Student: An asparagine sits amid the greasy helical side chains of this site. What protein is it in?

Tutor: A phasin domain-containing protein from an uncultured Caudovirales phage, possibly just one domain: MFTFQSVLDNAVKTTKGTLSYVEDKGLRSSLENVVDANANFAKTIYENTLEISKQVVEKMGANDYTKQFANFAKTFTK

Student: And I have a two-helix minibinder to start from: SSIPEKILDGLIDVFASHVEFMKEVLENVKDEEEREKLEKILEEPMRESLRELLKVLEKLEKIEEEEE

The predicted pose of the binder on its target:
């Protein structure tokens, strides 16, 4: 059962998991800020255009949208 | 490239995907007045994402300079 919110939440969690490979704590924290800001941007689009966003996600395909969020994480997970 | 650089590159790609998502959604808004309202609402979250990306880029450039 995939909703836009659950896809986004999983992508954020997976991406934040890859940050464990960054040893510098300050740099890691700054990268977390980017992840959070990107997620907030996506949420703001979705929340303000709910019905249209559902249509766009369907048009783009759940696999394609998930791939965009997950491709980054594949570099660090097997 | 270093691991932090690879992560940043991925996050830039995510940001670009969100911009594409935003553009597609806005193209589907029929009412011009509603579209302008949405653009105003989305401006600051988009700017914040870019701002945070640039902060990380700056940090990476400084680290590279100090390591040389």
């Amino acid at each position: 059962m995939f909703t836009f919110q659950s896809v986004l939440d999983n992508a954020v969690k997976t991406t934040k998991g890859t940050l464990s490979y960054v040893e510098d704590k300050g740099l890691r924290s700054s990268l977390e800020n980017v992840v959070d800001a990107n997620a907030n941007f996506a949420k703001t689009i979705y929340e303000n255009t709910l019905e249209i966003s559902k249509q766009v996600v369907e048009k783009m395909g759940a696999n394609d949208y998930t791939k965009q969020f997950a491709n980054f994480a594949k570099t660090f997970t097997k | 490239s270093s691991i932090p650089e690879k992560i940043l590159d991925g996050l830039i790609d995510v940001f670009a995907s969100h911009v594409e998502f935003m553009k597609e959604v806005l193209e589907n808004v029929k009412d011009e007045e509603e579209r302008e309202k949405l653009e105003k609402i989305l401006e600051e979250p988009m700017r914040e994402s870019l701002r945070e990306l640039l902060k990380v880029l700056e940090k990476l450039e400084k680290i590279e300079e100090e390591e040389e």

Tutor: Every structure and verdict here comes from computation, with no affinity measured. Substitutions are the binder's, and the residues they touch are the target's. Each candidate is compared with the template, the best design so far.

Student: What about Val19Ala, Ile41Met and Ser49Tyr? Val19 grazes Phe41, Ile41 meets Asn48, and Ser49 hydrogen-bonds to Ala37 and Asn38.

Tutor: The candidate ranks far lower, with no reliable pose. Tyrosine may be too bulky for serine's niche, though nothing isolates it.

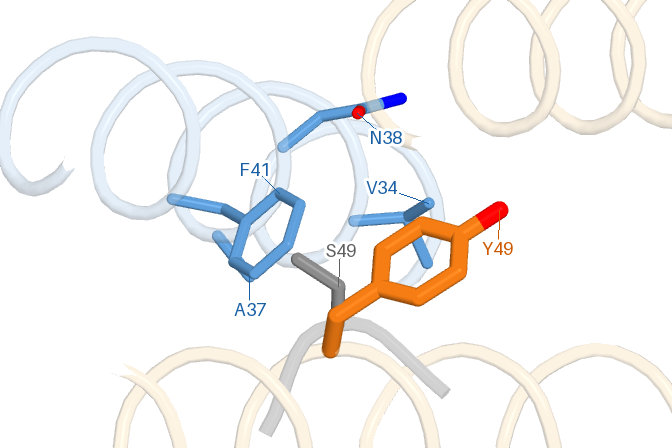
Ser49Tyr near target Ala37 and Asn38, with the old side chain gray, the new one orange and the target blue. These views use one predicted model apiece and draw its polar contacts as dashes; only those that persist from model to model count as bonds in the text.

Student: Leu8Tyr, His18Val and Pro45Gln? Leu8 skims Leu31, His18 bonds to Asn38's backbone beside Phe41 and Ala42, and Pro45 rests on Phe41 and Thr44.

Tutor: These are expected to hurt badly, and the pose is uncertain. Valine's side chain cannot make histidine's hydrogen bond, which may contribute.

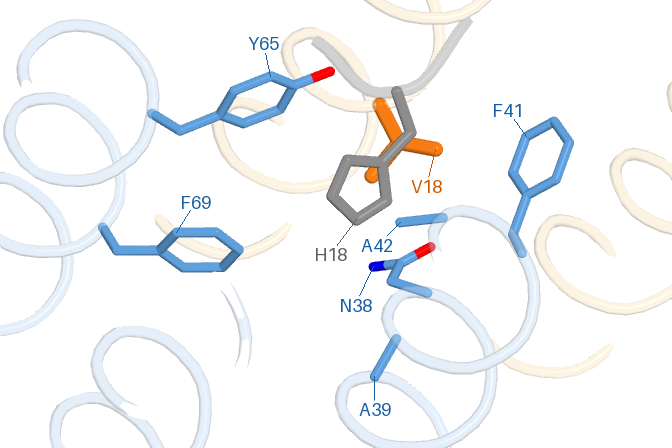
His18Val near target Asn38, Phe41 and Ala42.

Student: Val19Ala with Phe21Ile and Ile41Leu? Phe21 covers Ile45, Ser53, Val56 and Val57.

Tutor: Predicted to be neutral. Ile21 finds Val56, Met60 and Tyr65, while Ala19 and Leu41 make only glancing contact. His18 loses Asn38, so that bond alone seems dispensable.

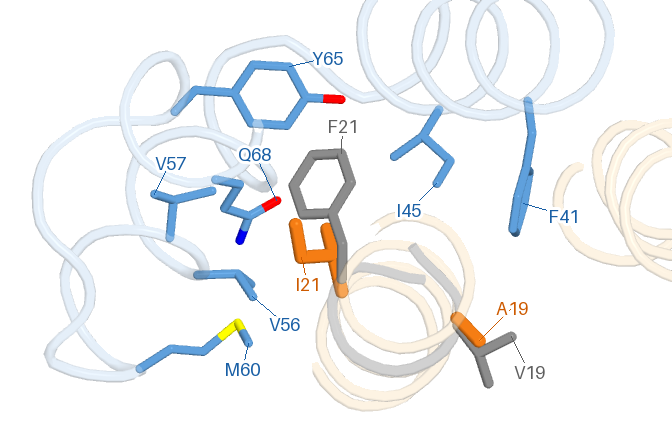
Phe21Ile and Val19Ala near target Phe41, Val56, Met60 and Tyr65.

Student: Ile3Val, Phe15Lys and Glu24Asp? Ile3 touches Tyr21 and Phe76, Phe15 meets Phe41, and Glu24 lies on Val56, salt-bridged to Lys59.

Tutor: This ranks much lower and has no dependable placement. Putting a charge against Phe41 could be costly, as could shortening the other side chains.

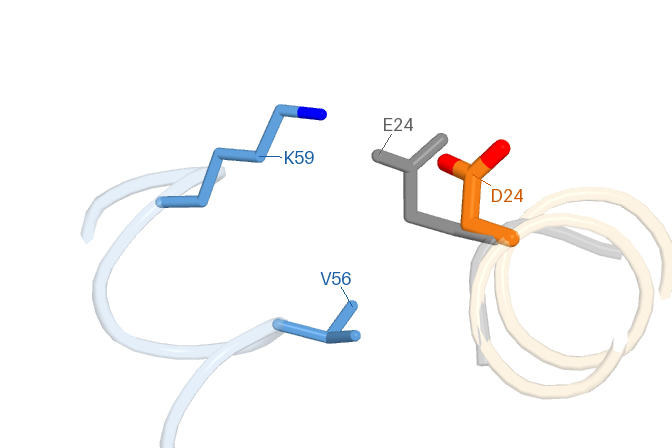
Glu24Asp, overlaid on the earlier pose, near target Val56 and Lys59.

Student: Ile7Val, Phe21Thr and Leu53Ile? Ile7 nestles among Leu19, Leu31, Phe72 and Phe76, and Leu53 touches Val34.

Tutor: The set is predicted to be strongly deleterious. Without a trustworthy pose, I can only suspect lost hydrophobic packing.

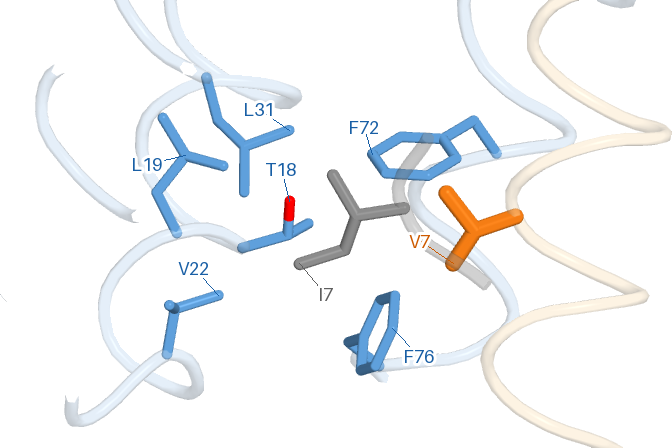
Ile7Val, overlaid on the earlier pose, near target Leu19, Leu31, Phe72 and Phe76.

Student: Ile7Leu, then, with Ile63Leu, where Ile63 brushes Asp24 and Leu27?

Tutor: The ranking hardly moves. Leu7 keeps Leu19, Leu31 and Phe76, and binder Leu11 picks up Phe72. An equally large hydrophobic residue apparently serves.

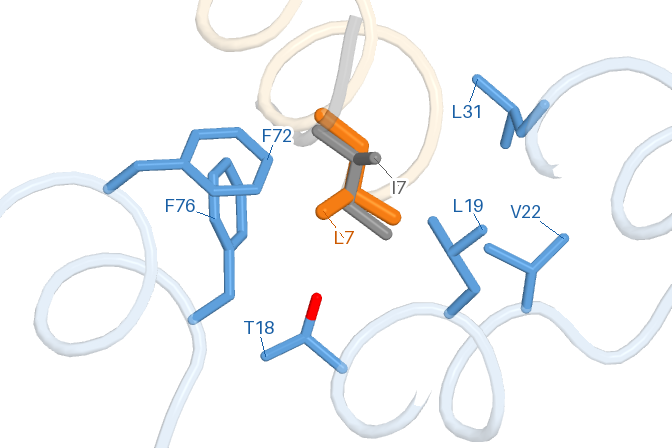
Ile7Leu near target Leu19, Leu31 and Phe76.

Student: Leu11Ala and Val56Glu? Leu11 lies against Val34 and Val35, its backbone bonded to Asn38, and Val56 against Ser30 and Leu31.

Tutor: Expect them to hurt greatly; no clear pose emerges. One removes packing and the other brings charge to a greasy surface, so either could be responsible.

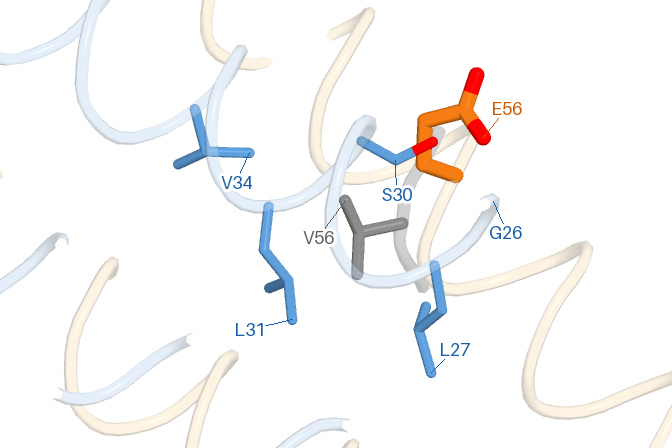
Val56Glu, overlaid on the earlier pose, near target Ser30 and Leu31.

Student: Ser17Thr and Val19Leu? The old residues only graze Gln68 and Phe41, respectively.

Tutor: They are predicted to be neutral. Thr17 touches Tyr65 and bonds to Gln68, and Leu19 settles on Phe41, but these peripheral gains seem to matter little.

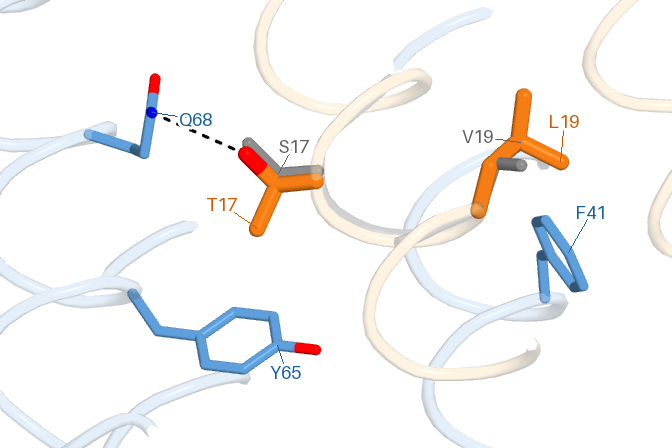
Ser17Thr and Val19Leu near target Phe41, Tyr65 and Gln68.

Student: Ile3Leu and Leu8Tyr, where Ile3 rests on Tyr21 and Phe76, and Leu8 brushes Leu31?

Tutor: That candidate ranks lower. Leu3 merely skims target Thr75, and Tyr8 finds no steady partner. Binder Pro4 loses Val22 and Leu27, and Ile7 loses Leu19, suggesting that the helix tip loosens.

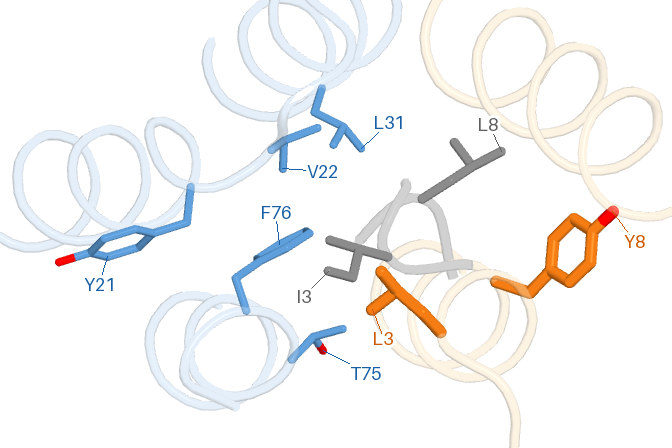
Ile3Leu and Leu8Tyr near target Tyr21, Leu31, Thr75 and Phe76.

Student: Leu11Lys, at Val34 and Val35, with Met22Gly, where methionine contacts Phe41 and Ile45?

Tutor: It ranks far lower, with the pose unresolved. Glycine removes packing and tends to destabilize helices, while lysine may suit the valines poorly.

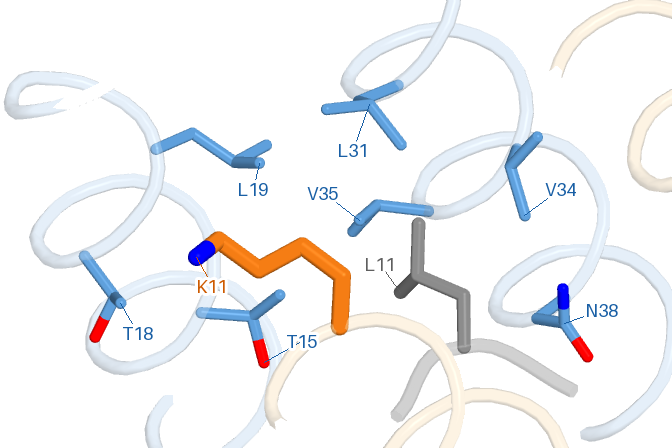
Leu11Lys near target Val34, Val35 and Asn38.

Student: His18Asn and Glu52Gln? His18 is by Asn38, and Glu52 lies along Asn33, Val34 and Ala37.

Tutor: The pair ranks higher and becomes the template. Asn18 keeps Phe41, Ala42 and the bond to Asn38's backbone, adding a bond to Tyr65. Gln52 retains Asn33 and Val34. Neutral amides may suit this uncharged stretch, though the credit is shared.

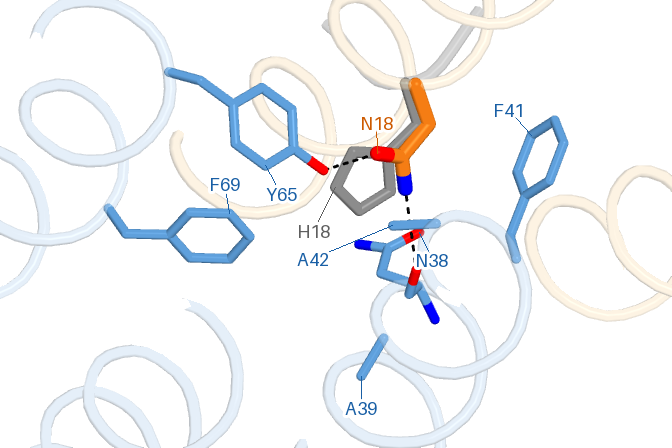
His18Asn near target Asn38, Phe41, Ala42 and Tyr65.

Student: Leu8Phe, Leu11Gln and Phe21Thr? Leu8 grazes Leu31, Leu11 covers the valines, and Phe21's patch now includes Met60.

Tutor: Together they are predicted to be beneficial, and all carry forward. Phe8 still grazes Leu31, and Thr21 meets Phe69 and Phe72 instead. Gln11 keeps the valines and backbone bond while gaining another bond to Asn38, plausibly because it combines a greasy stem with a polar tip. Phe21Thr also appears in a much lower-ranked candidate, so context seems to matter.

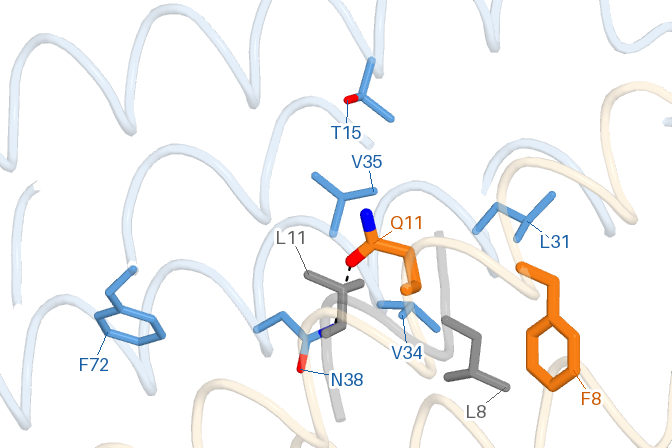
Leu11Gln and Leu8Phe near target Leu31, Val34, Val35 and Asn38.

Student: Val56Leu and Ile63Glu? Val56 now touches Ser30, Leu31 and Val34; Ile63 is just within reach of Asp24 and Leu27.

Tutor: They are expected to hurt considerably. Leu56 loses Ser30, and Glu63 approaches the negative Asp24. Repulsion, poorer fit or both could explain it.

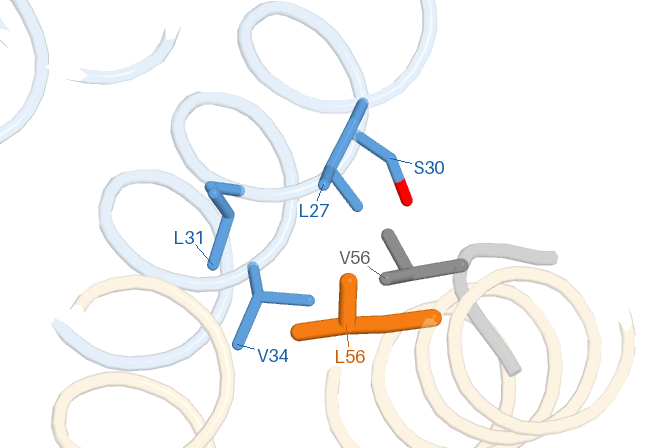
Val56Leu near target Ser30, Leu31 and Val34.

Student: Ser17Gly and Ser49Ala? Ser17 now rests on Phe72 and Thr75, and Ser49 still bonds to Ala37 and Asn38.

Tutor: This ranks about level, so the template stays. Gly17 skims Gln68, and Ala49 keeps Ala37 without the hydrogen bonds. Smallness may matter more than the hydroxyl at 49.

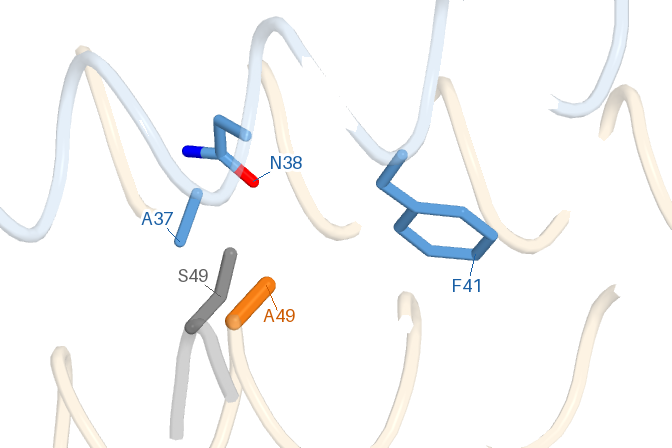
Ser49Ala near target Ala37 and Asn38.

Student: Gln11Arg and Asn18Asp? Both amides bond to Asn38.

Tutor: The pair is predicted to be deleterious. Arg11 bonds to Asn38 and Phe76's backbone but loses Val35. Asp18 keeps Phe41 and Ala42 but drops its bond, and Ser49 also releases Asn38. Charges seem to fit this region less well than amides.

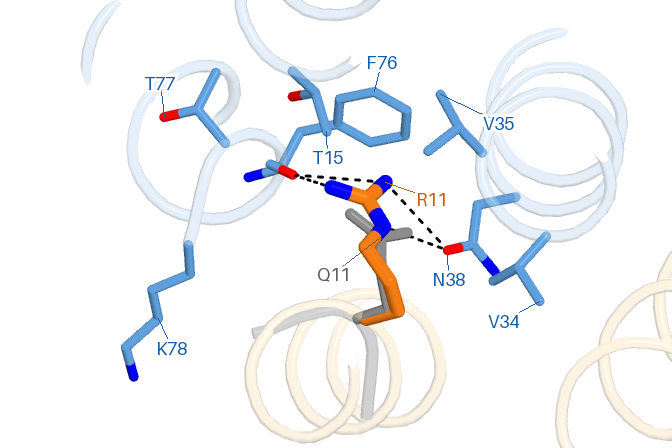
Gln11Arg near target Val34, Val35, Asn38 and Phe76.

Student: Ser17Gly and Ser49Ala again, plus Pro45Ala, where proline meets Phe41 and Thr44?

Tutor: Now the candidate ranks lower. Gly17 has no steady partner, Ala49 keeps Ala37, and Ala45 retains proline's partners. The other substitutions are neutral together, implicating Pro45Ala. The contacts don't explain why; perhaps proline shapes the helix.

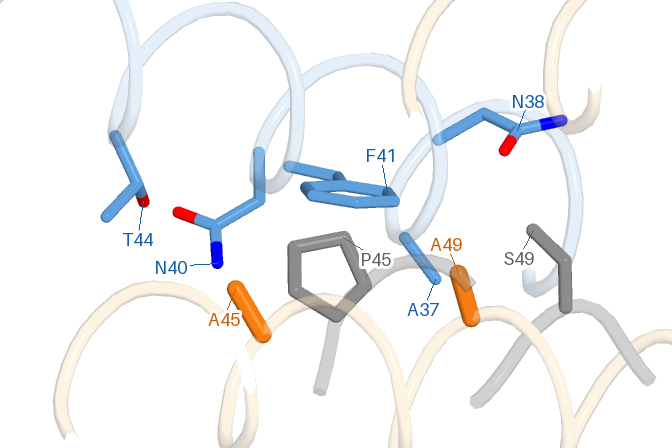
Ser49Ala and Pro45Ala near target Ala37, Phe41 and Thr44.

Student: Pro4Ile and Val14Trp? Pro4 touches Val22 and Leu27, and Val14 touches Asn38 and Phe76.

Tutor: These are expected to hurt. Ile4 keeps proline's partners, while Trp14 holds Asn38 but trades Phe76 for target Leu8 and Ala39. Its bulk may disturb the fit, but it isn't tested alone.

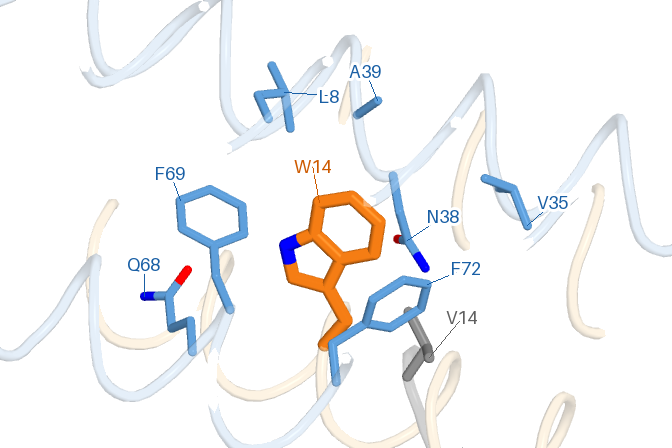
Val14Trp near target Leu8, Asn38 and Ala39.

Student: Which design comes out best overall?

Tutor: The one carrying Leu8Phe, Leu11Gln, His18Asn, Phe21Thr and Glu52Gln, which ranks far above the start and has a confidently predicted interface: SSIPEKIFDGQIDVFASNVETMKEVLENVKDEEEREKLEKILEEPMRESLRQLLKVLEKLEKIEEEEE

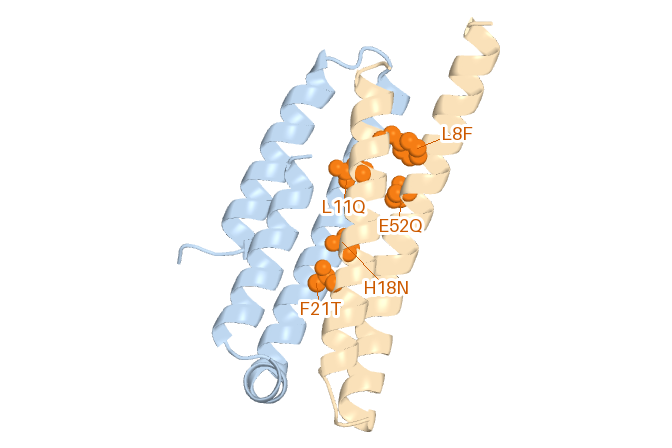
The final complex, with the target pale blue, the binder pale orange and the changed side chains as orange spheres.

Student: So what does this target want?

Tutor: The predictions favor neutral amides at binder positions 11 and 18, bonding to target Asn38, and at 52, beside Asn33 and Val34. Around them they favor hydrophobic packing: Phe15, Met22 and Pro45 on Phe41, isoleucine or leucine at 7 against Leu19, and Leu53 and Val56 along Val34. Position 49 appears to suit small residues, while 21 can vary with context. They disfavor charge at 11, 15, 18 or 56, acid near target Asp24, great bulk at 14 or 49, and losing Pro45, although most of these warnings rest on combined substitutions.